Researcher: The surface this binder covers is mostly loops and short strands, with aromatic side chains set among charged ones. It belongs to an NRDE family protein from Croceicoccus.

The target sequence is: MCIAVAAWRCDPDWPLVVIANRDEFHERPTAGLARWDDGSGIIAGRDLRSGGTWLGVSEQAGRLALITNFRDPVHFRADAPSRGALVSDWLTGDWDRVDDRFDRSSDYNGFSLILIDGPKGWIVDNRTMGEPRAMDRGGYYGLSNGAFADPWPKVDRLVHDMRGVLDDGPPDEDAFFAMLAKSGPAAEADSEDAPVFIHDSRYGTRCSTVVMIGKDGAGSIAERRFAPDGSLSGADRIELSYRG

The starting design, a 64-residue minibinder, is: GSAEDSKEIEELIAAIKAEPNPGDDALKKAAENKKEAKKANSKEKAKIVDFLRDTLSLVRRGLV

This is the structural model for those sequences.
């Protein structure tokens, strides 16, 4: 389970800002944010069980991809292909055109994607949408595990907070991480009280990520990682020269 | 024992799937634990039971 917001061309100096939490069982092996050493050019954390990622950047290709699960328990298949491969394929260019893969998307468990290719961006899910939809200038695109058109209250709160930061001045990385760290008592994921930061003994927010891309392509990707008790266990920041 | 734990594993997996809106992480973990239980000794089965109980609790509390 994840929560994310992408701000698309909401600030003239910062055409892309993405903030996200990755929630997962603590035992699932994960490599922290890095430039991958396999020649792919991917900059991301890595799910060591699947070999893929949930949010990554290719600075040479000028691409970003972010994936969340879309809840569809009735049609869940344990043997479905990994959705994280969609992200890596987009970032390497193996998935060239946004339309190329969508007509076979039913082979996967439910997902939602944000896909960026230079000056173009799309949203898509493989359950409620018939095709990718172009992102509009000034749009905030919030995700958790449901449809883009029916956001959960915690997504709306995160969008509201992000809009407030961007309206007040340039992007503020520390403010974005603070918004992603907002915790609280457990509540139904679609309720008004649902926390953004998940903390439990078996499952929780494993990392927060902030991506900020400036109009000249200079930018950063930053990750804060959390131990099972919710304390900060590591952090990395990678400067980008993004081909926008 | 082992027979009782195997039965409880099946019951917990069914309970997770019967919840109104279980998340993918819960369903994925349940499927993995079902596969692991087929090869598990008594100690391993007891750990799987504990993990599935915690997973069901996570689903019921809206965390997964």
């Amino acid at each position: 389970m994840c929560i994310a917001v992408a701000a698309w061309r909401c600030d003239p100096d910062w055409p892309l800002v993405v903030i996200a939490n990755r929630d997962e069982f603590h035992e699932r092996p994960t490599a922290g944010l890095a430039r991958w050493d396999d020649g792919s050019g991917i900059i991301a954390g890595r799910d060591l069980r699947s070999g893929g990622t949930w949010l990554g950047v290719s600075e040479q290709a000028g691409r970003l991809a972010l994936i969340t699960n879309f809840r569809d328990p009735v049609h869940f298949r344990a043997d479905a292909p990994s959705r994280g491969a969609l992200v890596s394929d987009w970032l390497t260019g193996d998935w060239d055109r946004v339309d190329d893969r969508f007509d076979r998307s039913s082979d996967y468990n439910g997902f939602s994607l944000i896909l960026i290719d230079g000056p173009k961006g799309w949203i898509v899910d493989n359950r409620t949408m018939g095709e990718p939809r172009a992102m509009d200038r000034g749009g905030y695109y919030g995700l958790s595990n449901g449809a883009f058109a029916d956001p959960w209250p915690k997504v709306d709160r995160l969008v509201h907070d992000m809009r407030g930061v961007l309206d007040d001045g340039p992007p503020d990385e520390d403010a974005f991480f603070a918004m992603l760290a907002k915790s609280g008592p457990a509540a139904e994921a679609d309720s008004e009280d649902a926390p953004v930061f998940i903390h439990d003994s078996r499952y929780g927010t494993r990392c927060s990520t902030v991506v900020m891309i400036g109009k000249d392509g200079a930018g950063s990707i930053a990750e804060r990682r959390f131990a099972p008790d919710g304390s900060l266990s590591g952090a990395d920041r990678i400067e980008l020269s993004y081909r926008g | 024992g082992s027979a009782e734990d195997s039965k409880e594993i099946e019951e917990l997996i069914a309970a997770i799937k019967a919840e109104p809106n279980p998340g993918d992480d819960a369903l994925k973990k349940a499927a993995e634990n079902k596969k692991e239980a087929k090869k598990a000794n008594s100690k391993e089965k007891a750990k799987i039971v504990d993990f599935l109980r915690d997973t069901l609790s996570l689903v019921r509390r809206g965390l997964v």

How do they meet?

Modeller: Every structure and binding effect here is computed, with none measured at the bench. The binder's second helix lies across the target's F25, F76 and Y203, near the arginines R28, R49 and R83. Its third helix and tail cover the target's F25 and the stretch from I198 to Y203.

Researcher: Is the K28E candidate worse at binding than the starting design?

Modeller: No, it's predicted to be better. The binder's K28, in the second helix, puts a positive charge close to the target's R28 and R83. Glutamate forms salt bridges with both and rests against the target's F76, so relief of repulsion is a likely reason for the gain. This candidate becomes the incumbent, the design on which further swaps are made.

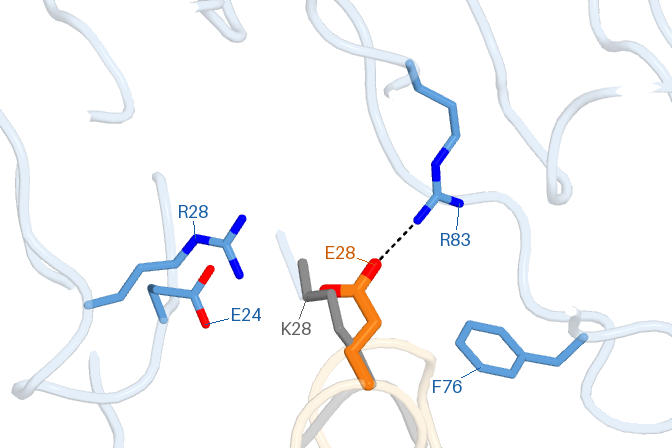
K28E near the target's E24, R28, F76 and R83, with the old side chain gray, the new one orange and target residues blue. These views use one predicted model apiece and draw its polar contacts as dashes; the discussion ignores those that don't recur across predictions.

Researcher: Tighter or looser binding after L27E?

Modeller: Looser, by prediction. The leucine, next door on the same helix, nestles against the target's P73 and F76. Glutamate stays against F76 and hydrogen-bonds to its backbone and to the target's H75, but leaves P73. Elsewhere, the binder's N21 loses its backbone hydrogen bond to the target's R71, and the binder's L63 parts from the target's I198. The new polar bonds apparently can't replace a nonpolar fit against two rings. Leucine stays.

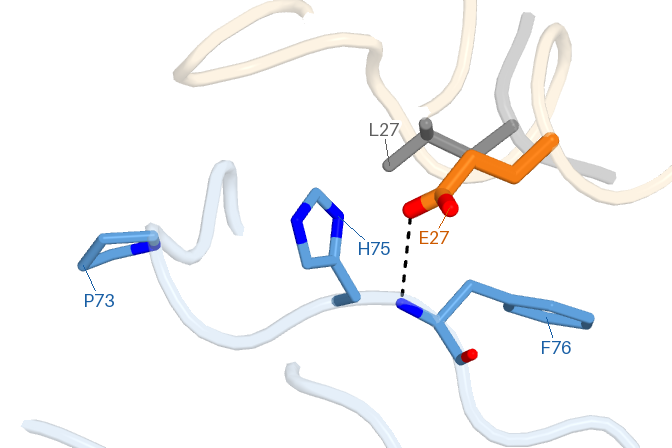
L27E beside the target's P73, H75 and F76.

Researcher: Is D50E something I'd regret ordering, binding-wise?

Modeller: Not really; predicted binding is unchanged. This third-helix aspartate only grazes the target's R202, and glutamate does the same despite its longer reach. The incumbent stands.

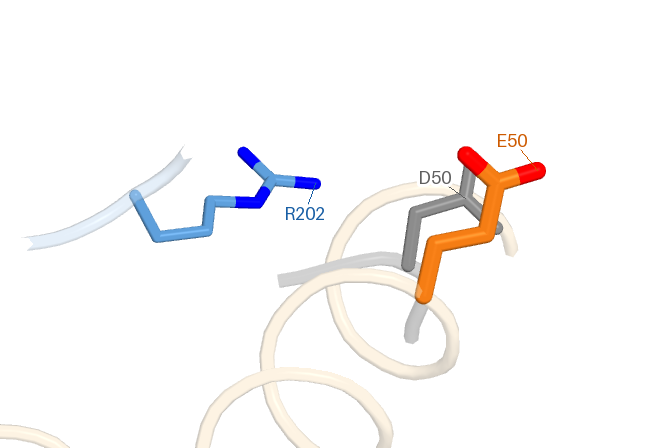
D50E and the target's R202.

Researcher: Assess whether the D54L candidate is likely to gain or lose affinity.

Modeller: It's expected to lose affinity. One turn further along that helix, the binder's D54 lies against the target's R202 and forms a salt bridge with it. Leucine keeps the contact but has no charge to offer, which suggests that the pairing is what matters here. D54 is retained.

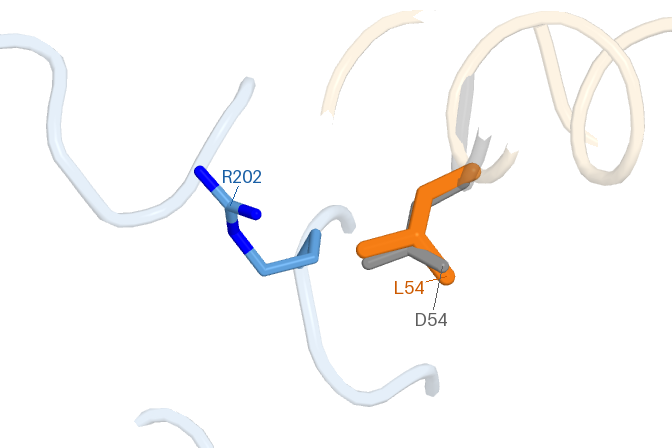
D54L next to the target's R202.

Researcher: Characterise the binding outcome of N33L.

Modeller: Improved binding, as modelled. Neither asparagine nor leucine at this second-helix position touches the target consistently, so the contacts don't explain it. Leucine generally suits a helix better and might steady the binder, but that is conjecture. The incumbent now carries K28E/N33L.

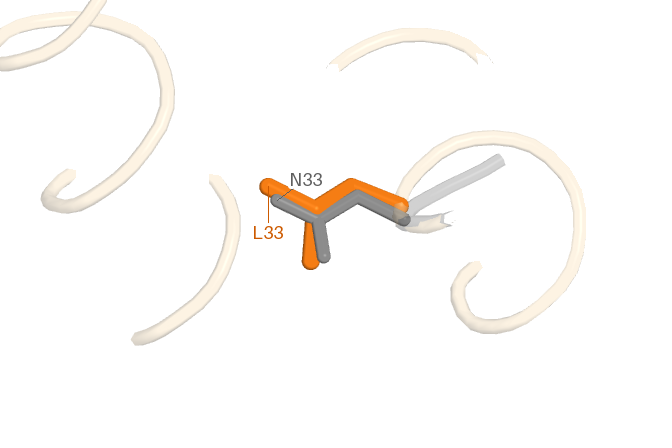
N33L, with no target residue near enough to be drawn.

Researcher: On that background, does D50E bind worse than the incumbent?

Modeller: No, they're comparable in the predictions. Once again, either acid merely brushes the target's R202, so the extra length seems to buy nothing. Aspartate remains.

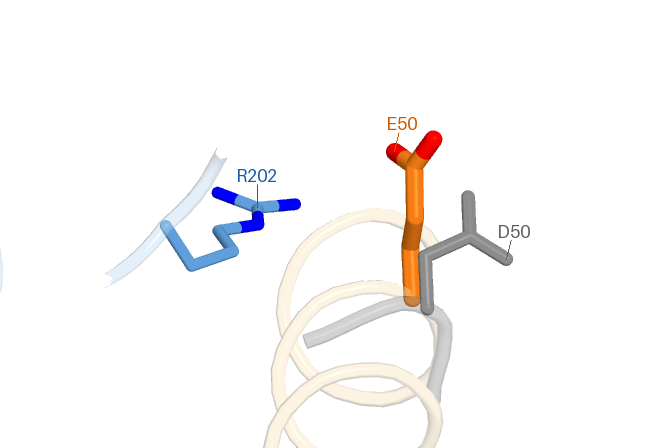
D50E shown with the target's R202.

Researcher: Does D25E make binding tighter or looser?

Modeller: Neither, really, as computed. The binder's D25, in the second helix, sits against the target's F25 and Y203 and hydrogen-bonds to the tyrosine, though it is close to the like-charged E24 of the target. Glutamate keeps both ring contacts, avoids that close approach, and hydrogen-bonds to the backbone of the target's M1 instead of Y203. It looks like an even trade, and the swap isn't kept.

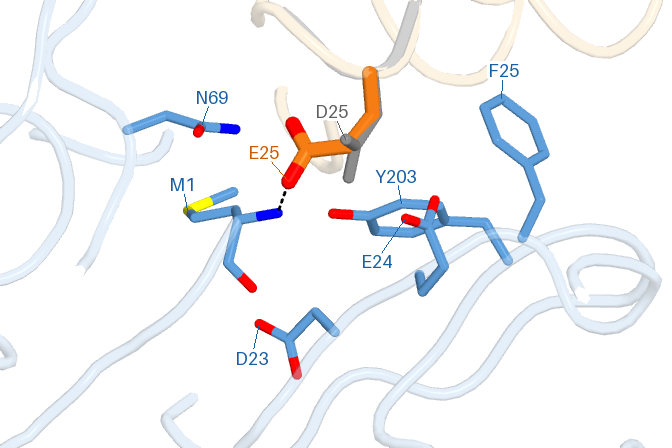
D25E among the target's M1, D23, E24, F25, N69 and Y203.

Researcher: Would I regret ordering T55I?

Modeller: Not really; binding is expected to stay level. This third-helix threonine hardly reaches the target's F25. The more hydrophobic isoleucine settles against the ring, but the binder's L58 loses its own contact there. One contact seems simply to replace another, and the incumbent holds.

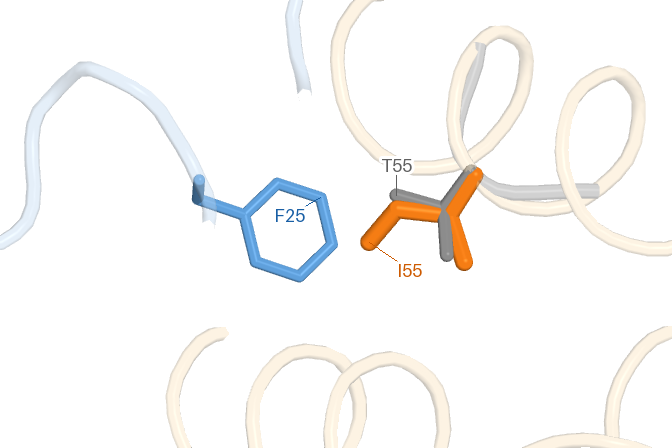
T55I beside the target's F25.

Researcher: Is R60K likely to gain or lose affinity?

Modeller: Likely neither; predicted affinity holds. Arginine and lysine are both positive, and from this spot in the third helix each makes only glancing contact with the target's E188. Arginine stays.

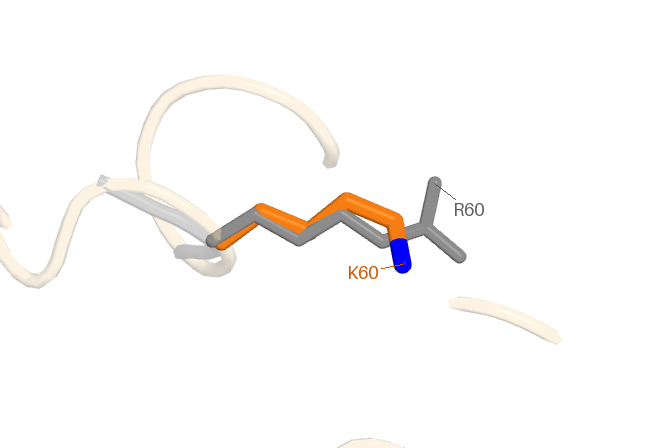
R60K, with no target residue close enough to appear.

Researcher: How would you characterise binding after E28S?

Modeller: Unchanged in the model. In the incumbent, the binder's E28 has a salt bridge to the target's R28. Serine gives that up and just skims the target's F76. Since a small neutral residue does about as well, the earlier gain probably owes more to removing lysine's positive charge than to adding a bridge. E28 is still carried forward.

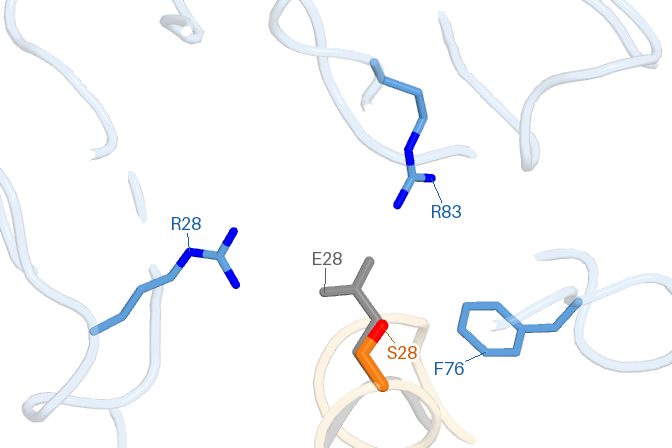
E28S near the target's R28, F76 and R83.

Researcher: Is the N21K candidate a worse binder than the incumbent?

Modeller: No, they're predicted to be on a par. The binder's N21, in the loop before the second helix, hydrogen-bonds through the backbone to the target's R71. Lysine preserves that and adds a salt bridge to the target's D190, without evident benefit; exposed charge pairs often contribute little. It isn't adopted.

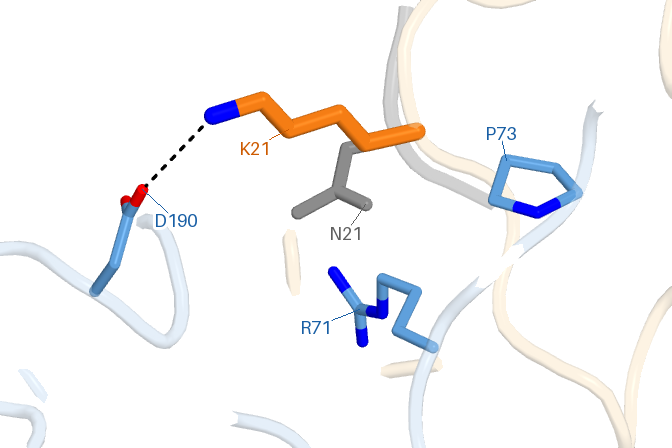
N21K with the target's R71, P73 and D190.

Researcher: Tighter or looser with N21E?

Modeller: Neither, according to the predictions. The backbone bond to the target's R71 survives again. With neutral, positive and negative side chains faring alike, this position appears to work through its main chain. N21 stays.

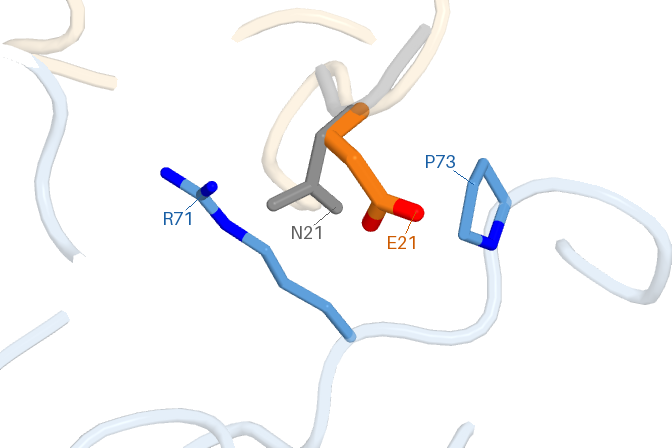
N21E with the target's R71 and P73.

Researcher: Is A30V an order I'd regret?

Modeller: Not really; computed binding is about the same. This second-helix position has no lasting contact with the target as either alanine or the bulkier valine. The incumbent keeps alanine.

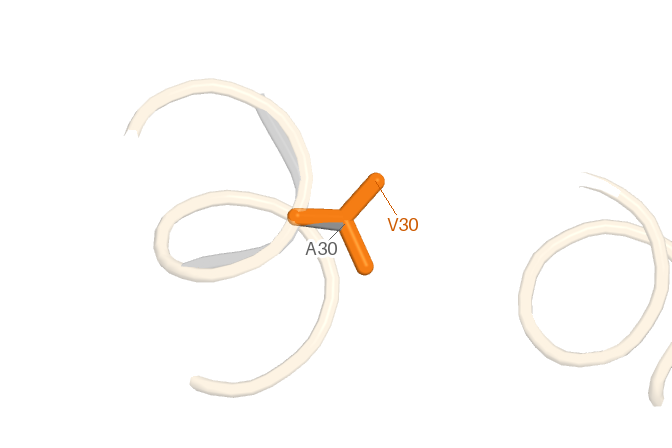
A30V, with no target residue within drawing range.

Researcher: Assess V64I for a gain or loss of affinity.

Modeller: Affinity is predicted to hold. The binder's terminal valine leans on the target's Y203. Isoleucine does too, while reaching the target's F25 and making a backbone hydrogen bond to its R71. However, the binder's D25 and L58 both lose touch with F25, so gains and losses may cancel. Valine remains.

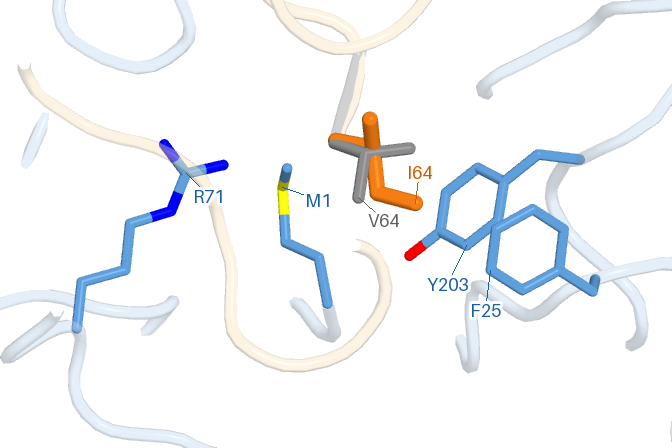
V64I among the target's M1, F25, R71 and Y203.

Researcher: Characterise what D24L does to binding.

Modeller: Binding is unchanged, as modelled. The binder's D24, in the second helix, touches the target's N69 and F76 and forms a salt bridge with its R83. Leucine keeps only N69 of these, and meets the target's N109 and G110 instead. The binder's N21 now lies against the target's R71, and the binder's D25 gains a hydrogen bond to N69 while leaving F25. The binder's E28 also loses its bridge to the target's R28. The new contacts plausibly offset the lost ones, and the swap isn't kept.

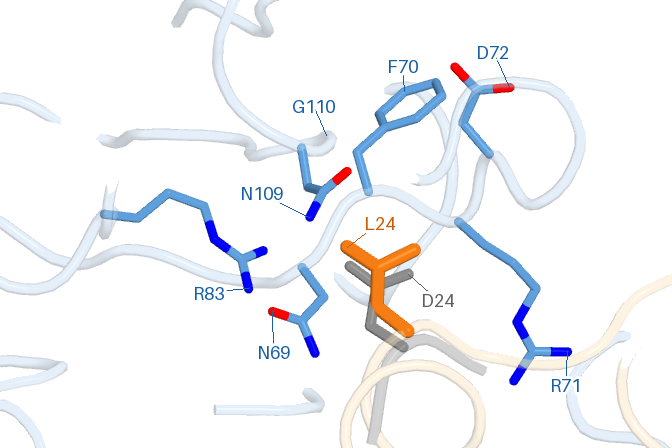
D24L near the target's N69, F70, R71, R83, N109 and G110.

Researcher: Which design comes out best overall?

Modeller: K28E/N33L, which is predicted to bind far better than the start, with a confidently modelled interface.

Its sequence is: GSAEDSKEIEELIAAIKAEPNPGDDALEKAAELKKEAKKANSKEKAKIVDFLRDTLSLVRRGLV

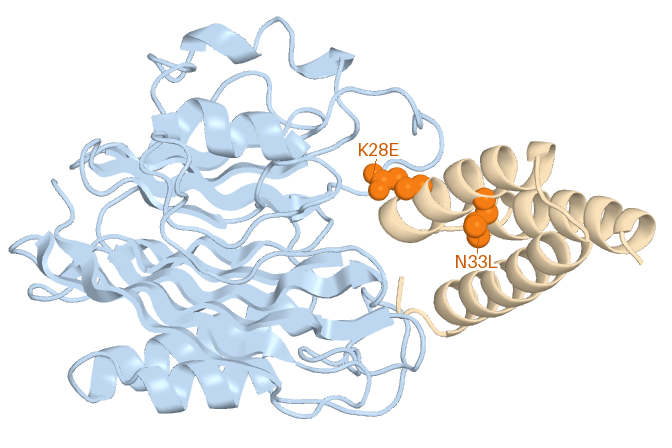
The whole final complex, with the target pale blue, the binder pale orange and the side chains changed by K28E/N33L as orange spheres.

Researcher: So what does this target want from a binder?

Modeller: The predictions favor a nonpolar side chain at binder position 27, against the target's P73 and F76, and an acid at 54, paired with the target's R202. Position 28, facing the target's R28 and R83, does well acidic or small and neutral. Leucine is favored at 33, for reasons the contacts don't reveal.

The binder's F51, L58, L63 and V64 supply hydrophobic cover from the target's F25 to its I198 and Y203, while the binder's K29, E32 and R61 pair with the target's E27, R49 and D200, respectively. Of those binder positions only 64 is varied, so their individual importance is untested. Positions 21, 24 and 25 also line the interface but tolerate the swaps tried, and extra bulk near the target's F25 seems only to displace existing contacts. What the predictions advise against is a positive charge at 28, an acid in place of the leucine at 27, and giving up the charge at 54.